# Mutating a nanobody against YoeB

The target was the endoribonuclease YoeB from Cyanobacteriota.

Target sequence: MPKGKKRKNKKQPPSSESNQPSSYSLAPVFHEQFKEDLRWWAANNQKIYDKVFDLIEDILDGDPFTGKGHPEPLKYMNYSGVWSRRIDQEHRIVYRVHNQKIHFLQGRYHY

Starting nanobody, numbered sequentially along the chain: QVQLVESGGGLVQPGRSLRLSCAASGYDLSRYMMAWYRQAPGKQRELVASILTKDSTYYADSVKGRFTISRDNGKNTVYLQMNSLKPEDTAVYYCNVVFIDYWGQGTQVTVSS

The predicted pose of the binder on its target:
């Protein structure tokens, strides 16, 4: 006769499964330097172009602070919310999360 | 050569609906993030909606719940379904592949009582 007294769970369970279609909530702002960098990759290295775009979509469709490409905060004195994702040894995506927007600042070279 | 052609605009009364289309040649739209922007007279162009290659979508707060972006990869076409139109939606609407600095002529939407 099974006799297990389950301890009352004090953790508030999420009873509702709020499930929306896949969506992202922060507006992207593509700065001119980033667009130039992306066009440069499109013309010069399609494999890296595809990688950069995969990272853009990971940033937008997921948590901008975790995920692919080793997200790291950048400590630059007068700015908050600046992060990078690694494209390869030489190149990073630099972006800023600010005022409910994601600003894509640079997509080539090291910060 | 590459071309994006917007269509489906017009003059409508508040509360009505329009569907905008963006047909592409020279691009496989399934490989790109696509977006609709709008520009009203005297204002800067603003992002209205976008759709990722994974079909995840974004909407500006001013249109959320009323507008729906979608794409049909078989027709290489992106759509913007605009319901419950308001005078504030009056603008020229443009579709765009996000990284390309091409802007076509757009399609005019005028919502007037």
């Amino acid at each position: 006769m099974p006799k297990g007294k389950k301890r009352k769970n004090k953790k508030q369970p999420p009873s509702s499964e709020s499930n929306q279609p896949s969506s992202y909530s922060l507006a992207p702002v593509f700065h001119e330097q980033f667009k130039e960098d992306l066009r440069w990759w499109a013309a010069n290295n399609q494999k890296i172009y595809d990688k950069v775009f995969d990272l853009i979509e990971d940033i937008l469709d997921g948590d901008p602070f975790t995920g692919k490409g080793h997200p790291e905060p950048l400590k630059y004195m007068n700015y908050s919310g600046v992060w990078s994702r690694r494209i390869d040894q030489e190149h990073r995506i630099v972006y800023r999360v600010h005022n409910q927007k994601i600003h894509f600042l640079q997509g080539r070279y090291h910060y | 050569q590459v071309q994006l052609v917007e269509s489906g605009g017009g003059l409508v009364q508040p509360g009505r609906s329009l569907r905008l289309s963006c047909a592409a040649s020279g691009y496989d739209l399934s490989r790109y993030m696509m977006a609709w922007y709008r520009q009203a007279p005297g204002k800067q162009r603003e992002l209205v909606a976008s759709i990722l290659t994974k079909d995840s979508t974004y909407y500006a707060d001013s249109v959320k719940g009323r507008f729906t972006i979608s794409r049909d990869n078989g027709k290489n076409t992106v759509y913007l379904q605009m319901n419950s139109l308001k005078p504030e939606d009056t603008a020229v609407y443009y579709c765009n592949v996000v990284f390309i600095d091409y802007w076509g002529q757009g399609t005019q939407v005028t919502v007037s009582s």

Every structure and outcome here came from a prediction model, not a lab measurement.

## 1. Candidate L52F+F99V

Swapping in L52F+F99V gave a stronger predicted binder than the starting design. In CDR2, L52 had touched target E57 and D61, whereas F52 reached Y24, F53, E57 and L60, a more hydrophobic set suited to a ring. In CDR3, V99 retained F99's contact with target L38 and backbone hydrogen bond to R39, and added packing against R39, Y49 and F53. Either mutation could have helped, and the pair became the running best.

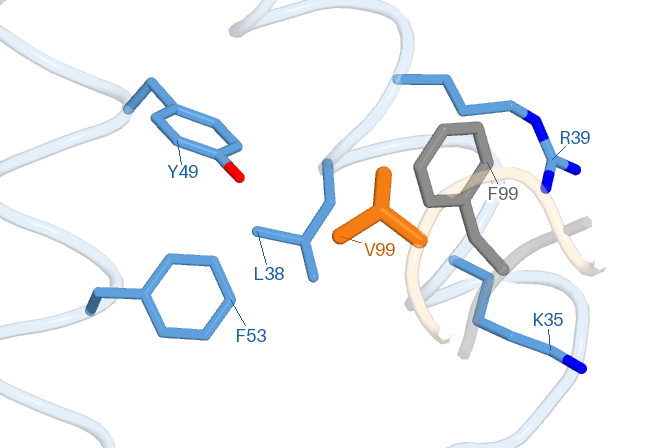
F99V near target K35, L38, R39, Y49 and F53, with the old binder laid onto the new pose (old side chain gray, new orange, target residues blue). The close-ups each come from a single predicted structure, whose polar contacts are dashed; the text counts only contacts that most of the models share.

## 2. Candidate T53V+S56L

In the T53V+S56L variant, predicted recognition of the target was far poorer. In CDR2, T53 had rested against target F53, while S56 had hydrogen-bonded to target Y24 and E57. Both mutations removed a hydroxyl, and the model could not place the variant reliably.

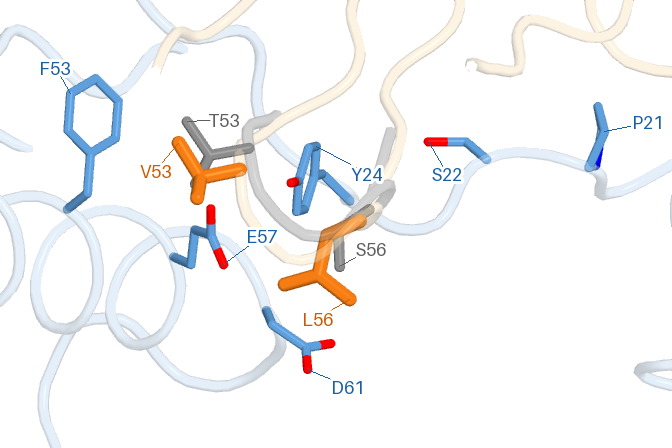
S56L and T53V with target P21, S22, Y24, F53, E57 and D61.

## 3. Candidate S56L

The predicted effect of S56L alone on binding was strongly negative, again without a dependable pose. Leucine could not reproduce serine's side-chain hydrogen bonding, which suggested that this version of the binder relied on its polar links to target Y24 and E57.

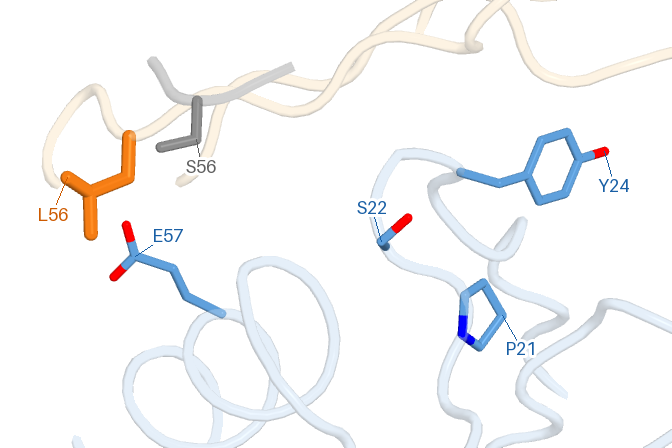
S56L beside target P21, S22, Y24 and E57.

## 4. Candidate K54H+S56L

Against the target, the K54H+S56L form was predicted to perform far worse than the running best. K54, in CDR2, had formed a salt bridge with target D54, which a mostly neutral histidine would be unlikely to preserve. No credible pose emerged, but S56L alone had done the same, so histidine's own effect stayed unknown.

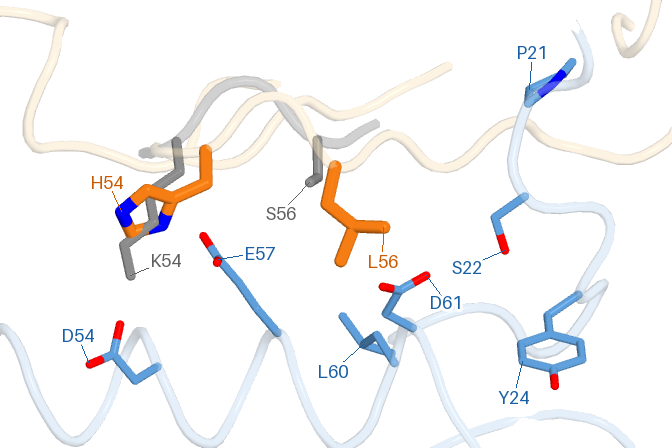
S56L and K54H with target P21, S22, Y24, D54, E57, L60 and D61.

## 5. Candidate T53V+S56L+Y58L

The binder bearing T53V+S56L+Y58L underperformed the running best by a wide margin in the prediction. Y58, in CDR2, had lain along target S25, L26, A27 and P28. Replacing it with the smaller leucine did not rescue T53V+S56L, and the binding mode remained unresolved.

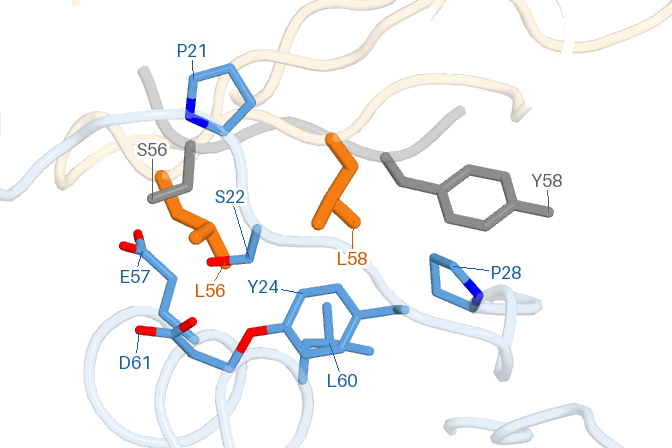
Y58L and S56L with target P21, S22, Y24, P28, E57, L60 and D61.

## 6. Candidate F52G+V99A+D101L

With F52G+V99A+D101L swapped in, the binder was predicted to be much weaker and had no reliable pose. Glycine removed the ring that met target F53 and L60, alanine shortened the side chain against target L38 and Y49, and leucine ruled out CDR3's salt bridge to target K35. Lost packing was a plausible cause, though the mutations could not be separated.

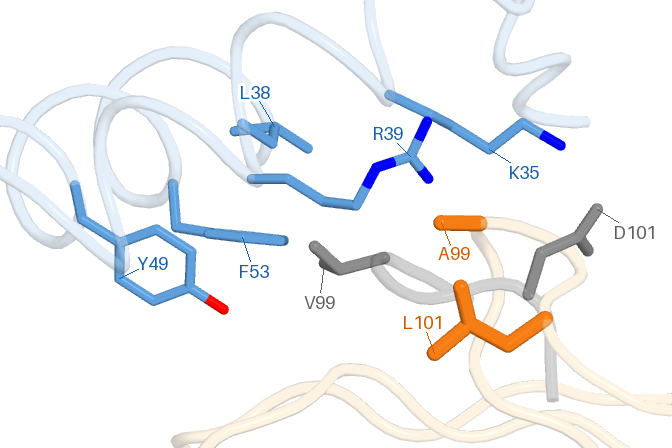
V99A and D101L near target K35, L38, R39, Y49 and F53, with the variant laid onto the earlier design's pose.

## 7. Candidate T53Y

In the T53Y variant, modelled recognition was far poorer. Tyrosine met target F53 just as threonine had, while binder F52 gained target I56 and binder K54 gained target E57. These contacts did not explain the drop, although the bulky ring may have been hard to accommodate. Candidate 1 remained the running best.

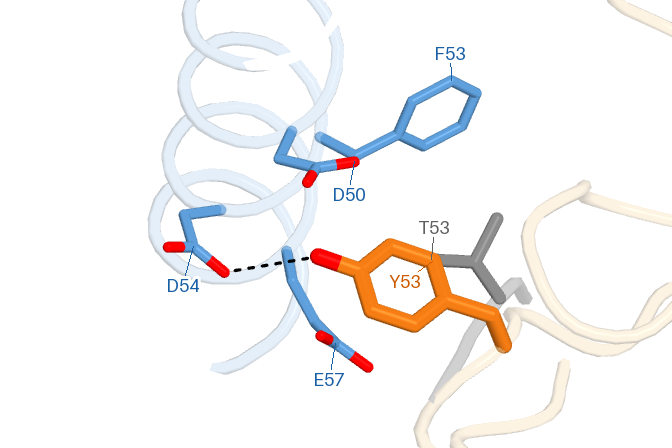
T53Y beside target D50, F53, D54 and E57.

## 8. Candidate Y32E+T53V+S56L

The computed effect of Y32E+T53V+S56L on binding was positive, and all three mutations were carried forward. The pose shifted. V53 stayed against target F53 and added a backbone hydrogen bond to E57. L56 gave up serine's hydrogen bonds and lay against target E57, L60 and D61. Binder F52 traded target Y24 and F53 for P28 and F30, and binder T57 lost its backbone link to Y24.

Only Y32E, in CDR1, distinguished this from candidate 2, so it made the difference in this background. Yet both tyrosine and glutamate merely grazed target Y49, leaving the mechanism unclear. Leucine at 56 apparently suited the shifted pose, where target L60 offered a hydrophobic partner.

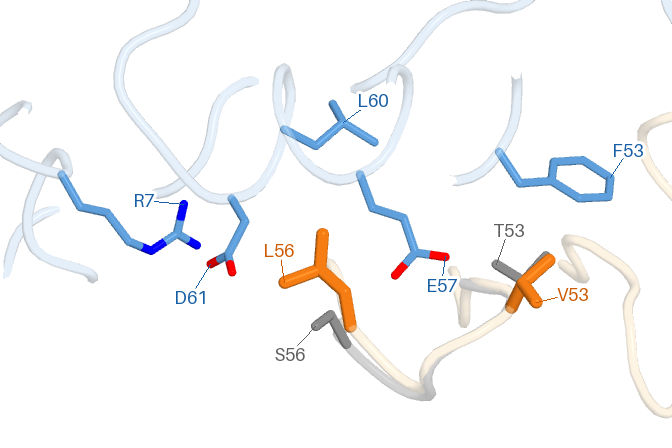
S56L and T53V with target R7, F53, E57, L60 and D61, with the old binder laid onto the new pose.

## 9. Candidate D55E

The D55E form was predicted to perform worse against the target than the running best. This CDR2 residue only brushed target E57, before and after. Elsewhere, binder Y58 lost target S25 and binder V98 lost target F30. A longer acidic side chain offered no evident benefit near another acid, but local contacts did not account for the decline.

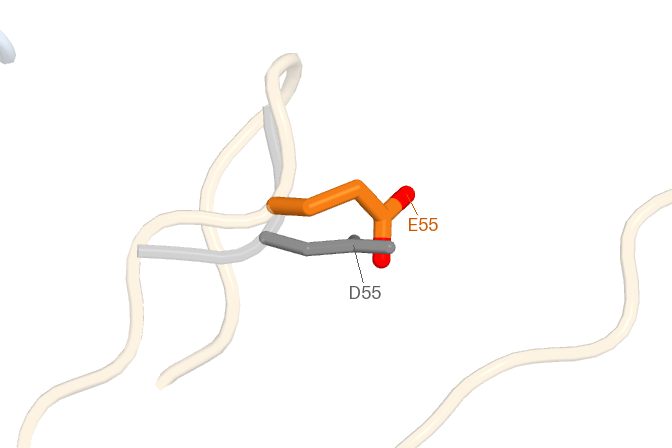
D55E, with no target residue close enough to be drawn.

## 10. Candidate K54G+V99F+I100R

The binder bearing K54G+V99F+I100R fell far below the running best in predicted binding and could not be placed with confidence. Glycine removed K54's salt bridge to target D54 and its side-chain packing against E57. Phenylalanine put bulk back where V99 had fitted against target L38, R39 and F53, and arginine replaced a CDR3 isoleucine that touched target R39. No single cause could be assigned.

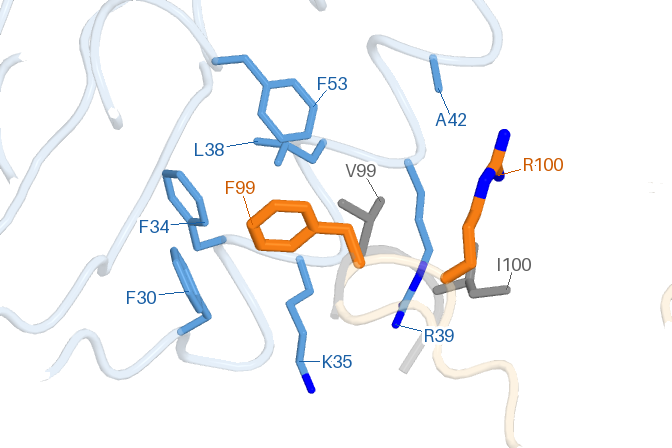
V99F and I100R with target F30, F34, K35, L38, R39, A42 and F53.

## 11. Candidate K54H

Swapping in K54H alone produced a stronger predicted binder, the new running best. The salt bridge to target D54 disappeared, but histidine packed against target D50, F53, D54 and E57, kept the backbone bond to E57 and added a side-chain hydrogen bond to it. Binder F52 regained target F53 and binder V53 reached Y49, though contacts slipped elsewhere. A compact polar ring seemed to suit this acidic helix face better than lysine's flexible charge.

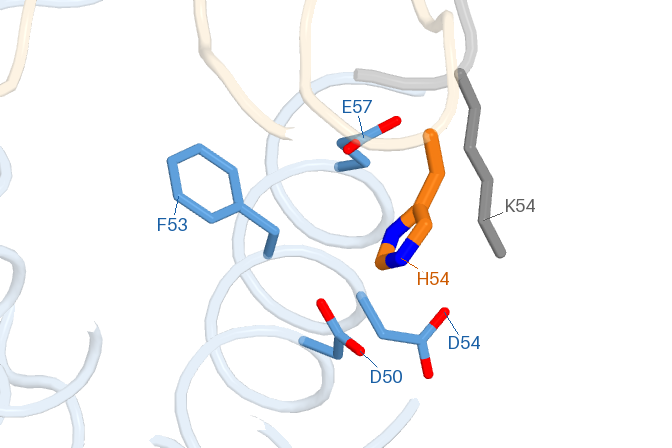
K54H beside target D50, F53, D54 and E57.

## 12. Candidate Y58L+I100R

In the Y58L+I100R variant, predicted recognition was better, and both mutations were kept. L58 held on to target P28 but released A27. R100 lay against target R39 as isoleucine had, despite the like charges. In CDR2, H54 exchanged its side-chain hydrogen bond to target E57 for one to the backbone of D50, and binder D55 gained a backbone bond to E57. The benefit may have come from this reseating, and neither mutation could be credited alone.

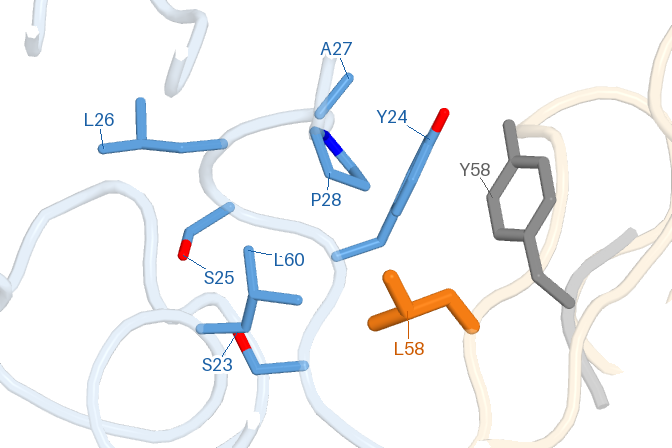
Y58L with target S23, Y24, S25, L26, A27, P28 and L60.

## 13. Candidate F52Y+H54M

The predicted effect of F52Y+H54M on binding was strongly negative. Y52 kept target F30, E57 and L60 but lost F53 and I56, perhaps because its hydroxyl fitted poorly among hydrophobic residues. M54 lost contact with target D54 and could not supply histidine's hydrogen bond to the D50 backbone. Either change could have been responsible.

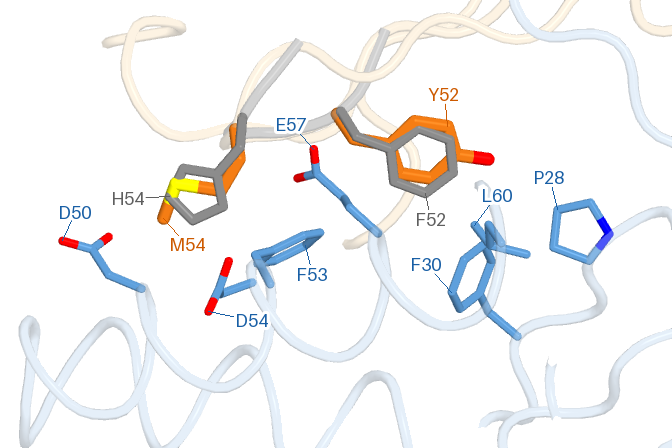
F52Y and H54M with target P28, F30, D50, F53, D54, E57 and L60.

## 14. Candidate L56Y

Against the target, the L56Y form was expected to perform worse than the running best. Tyrosine preserved leucine's contacts with target E57, L60 and D61 and even added a hydrogen bond to the L60 backbone. However, binder H54 lost its bond to target D50, and binder D55 its bond to target E57. The larger ring may have nudged the loop out of place.

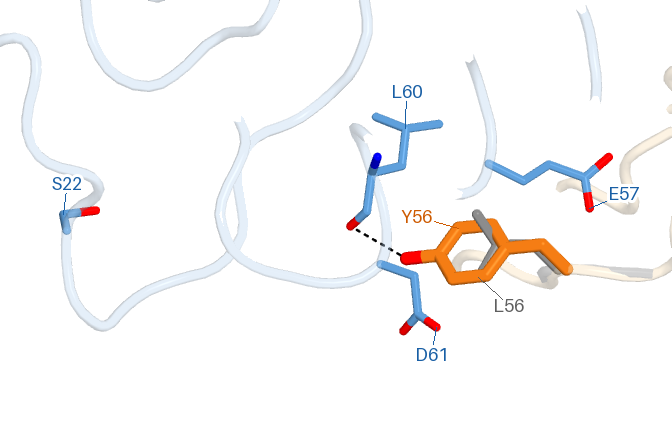
L56Y beside target S22, E57, L60 and D61.

## 15. Candidate R31N+F52L

The binder bearing R31N+F52L was predicted to underperform the running best severely. In CDR1, N31 kept hydrogen bonds to target Q46 and Y49 but lost arginine's salt bridge to D50. L52 still touched target F53 and E57 but no longer reached F30, I56 or L60. The hydrogen bonds lost in candidate 14 vanished too. Reduced charge pairing and reduced packing were both plausible causes.

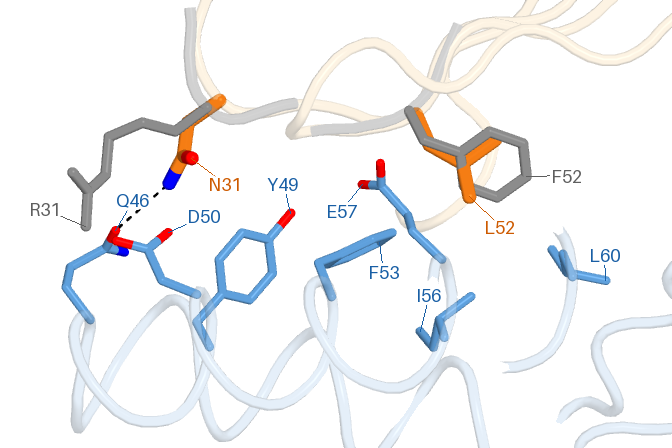
F52L and R31N with target Q46, Y49, D50, F53, I56, E57 and L60.

## 16. Candidate F52R

With F52R swapped in, the binder ended up much weaker in the prediction, with no trustworthy pose. Although target E57 offered an opposite charge, F52's other partners, target F30, F53, I56 and L60, were hydrophobic. That patch probably could not accommodate a charged side chain in place of the ring.

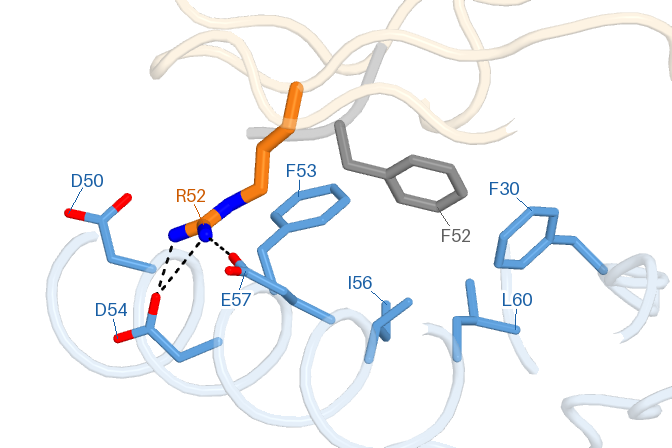
F52R with target F30, D50, F53, D54, I56, E57 and L60.

## The best design and what the target wants

Candidate 12 was the best overall, with a confidently modelled interface and far better predicted binding than the start. It carried Y32E+L52F+T53V+K54H+S56L+Y58L+F99V+I100R.

Final sequence: QVQLVESGGGLVQPGRSLRLSCAASGYDLSREMMAWYRQAPGKQRELVASIFVHDLTLYADSVKGRFTISRDNGKNTVYLQMNSLKPEDTAVYYCNVVVRDYWGQGTQVTVSS

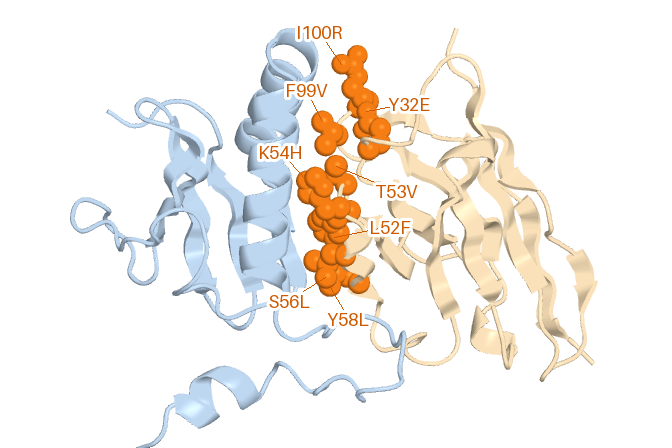
The whole final complex, with the target pale blue, the binder pale orange and side chains that differ from the start as orange spheres.

The predictions favored hydrophobic cover for the patch formed by target F30, F53, I56 and L60, supplied by binder F52 with help from M33. Around it, they favored modest aliphatic side chains on the binder: V53 against target Y49 and F53, L56 against L60, L58 against P28, and V99 against L38 and R39. The V53 and L56 pair was favored only alongside binder E32.

Along the target's acidic helix face, the preferred design paired binder R31 with D50, set the polar ring of H54 against D50 and D54, and hydrogen-bonded the CDR2 backbone to E57. Binder R100 was tolerated beside target R39.

The predictions argued against arginine at binder position 52, tyrosine at 53 or 56, and glutamate at 55. Shrinking F52 or giving it a hydroxyl, replacing R31 or H54, and resizing V99 also fared poorly, though only in combinations. Extra contacts alone were no guarantee of better predicted binding, and how the whole CDR2 loop sat appeared to matter more.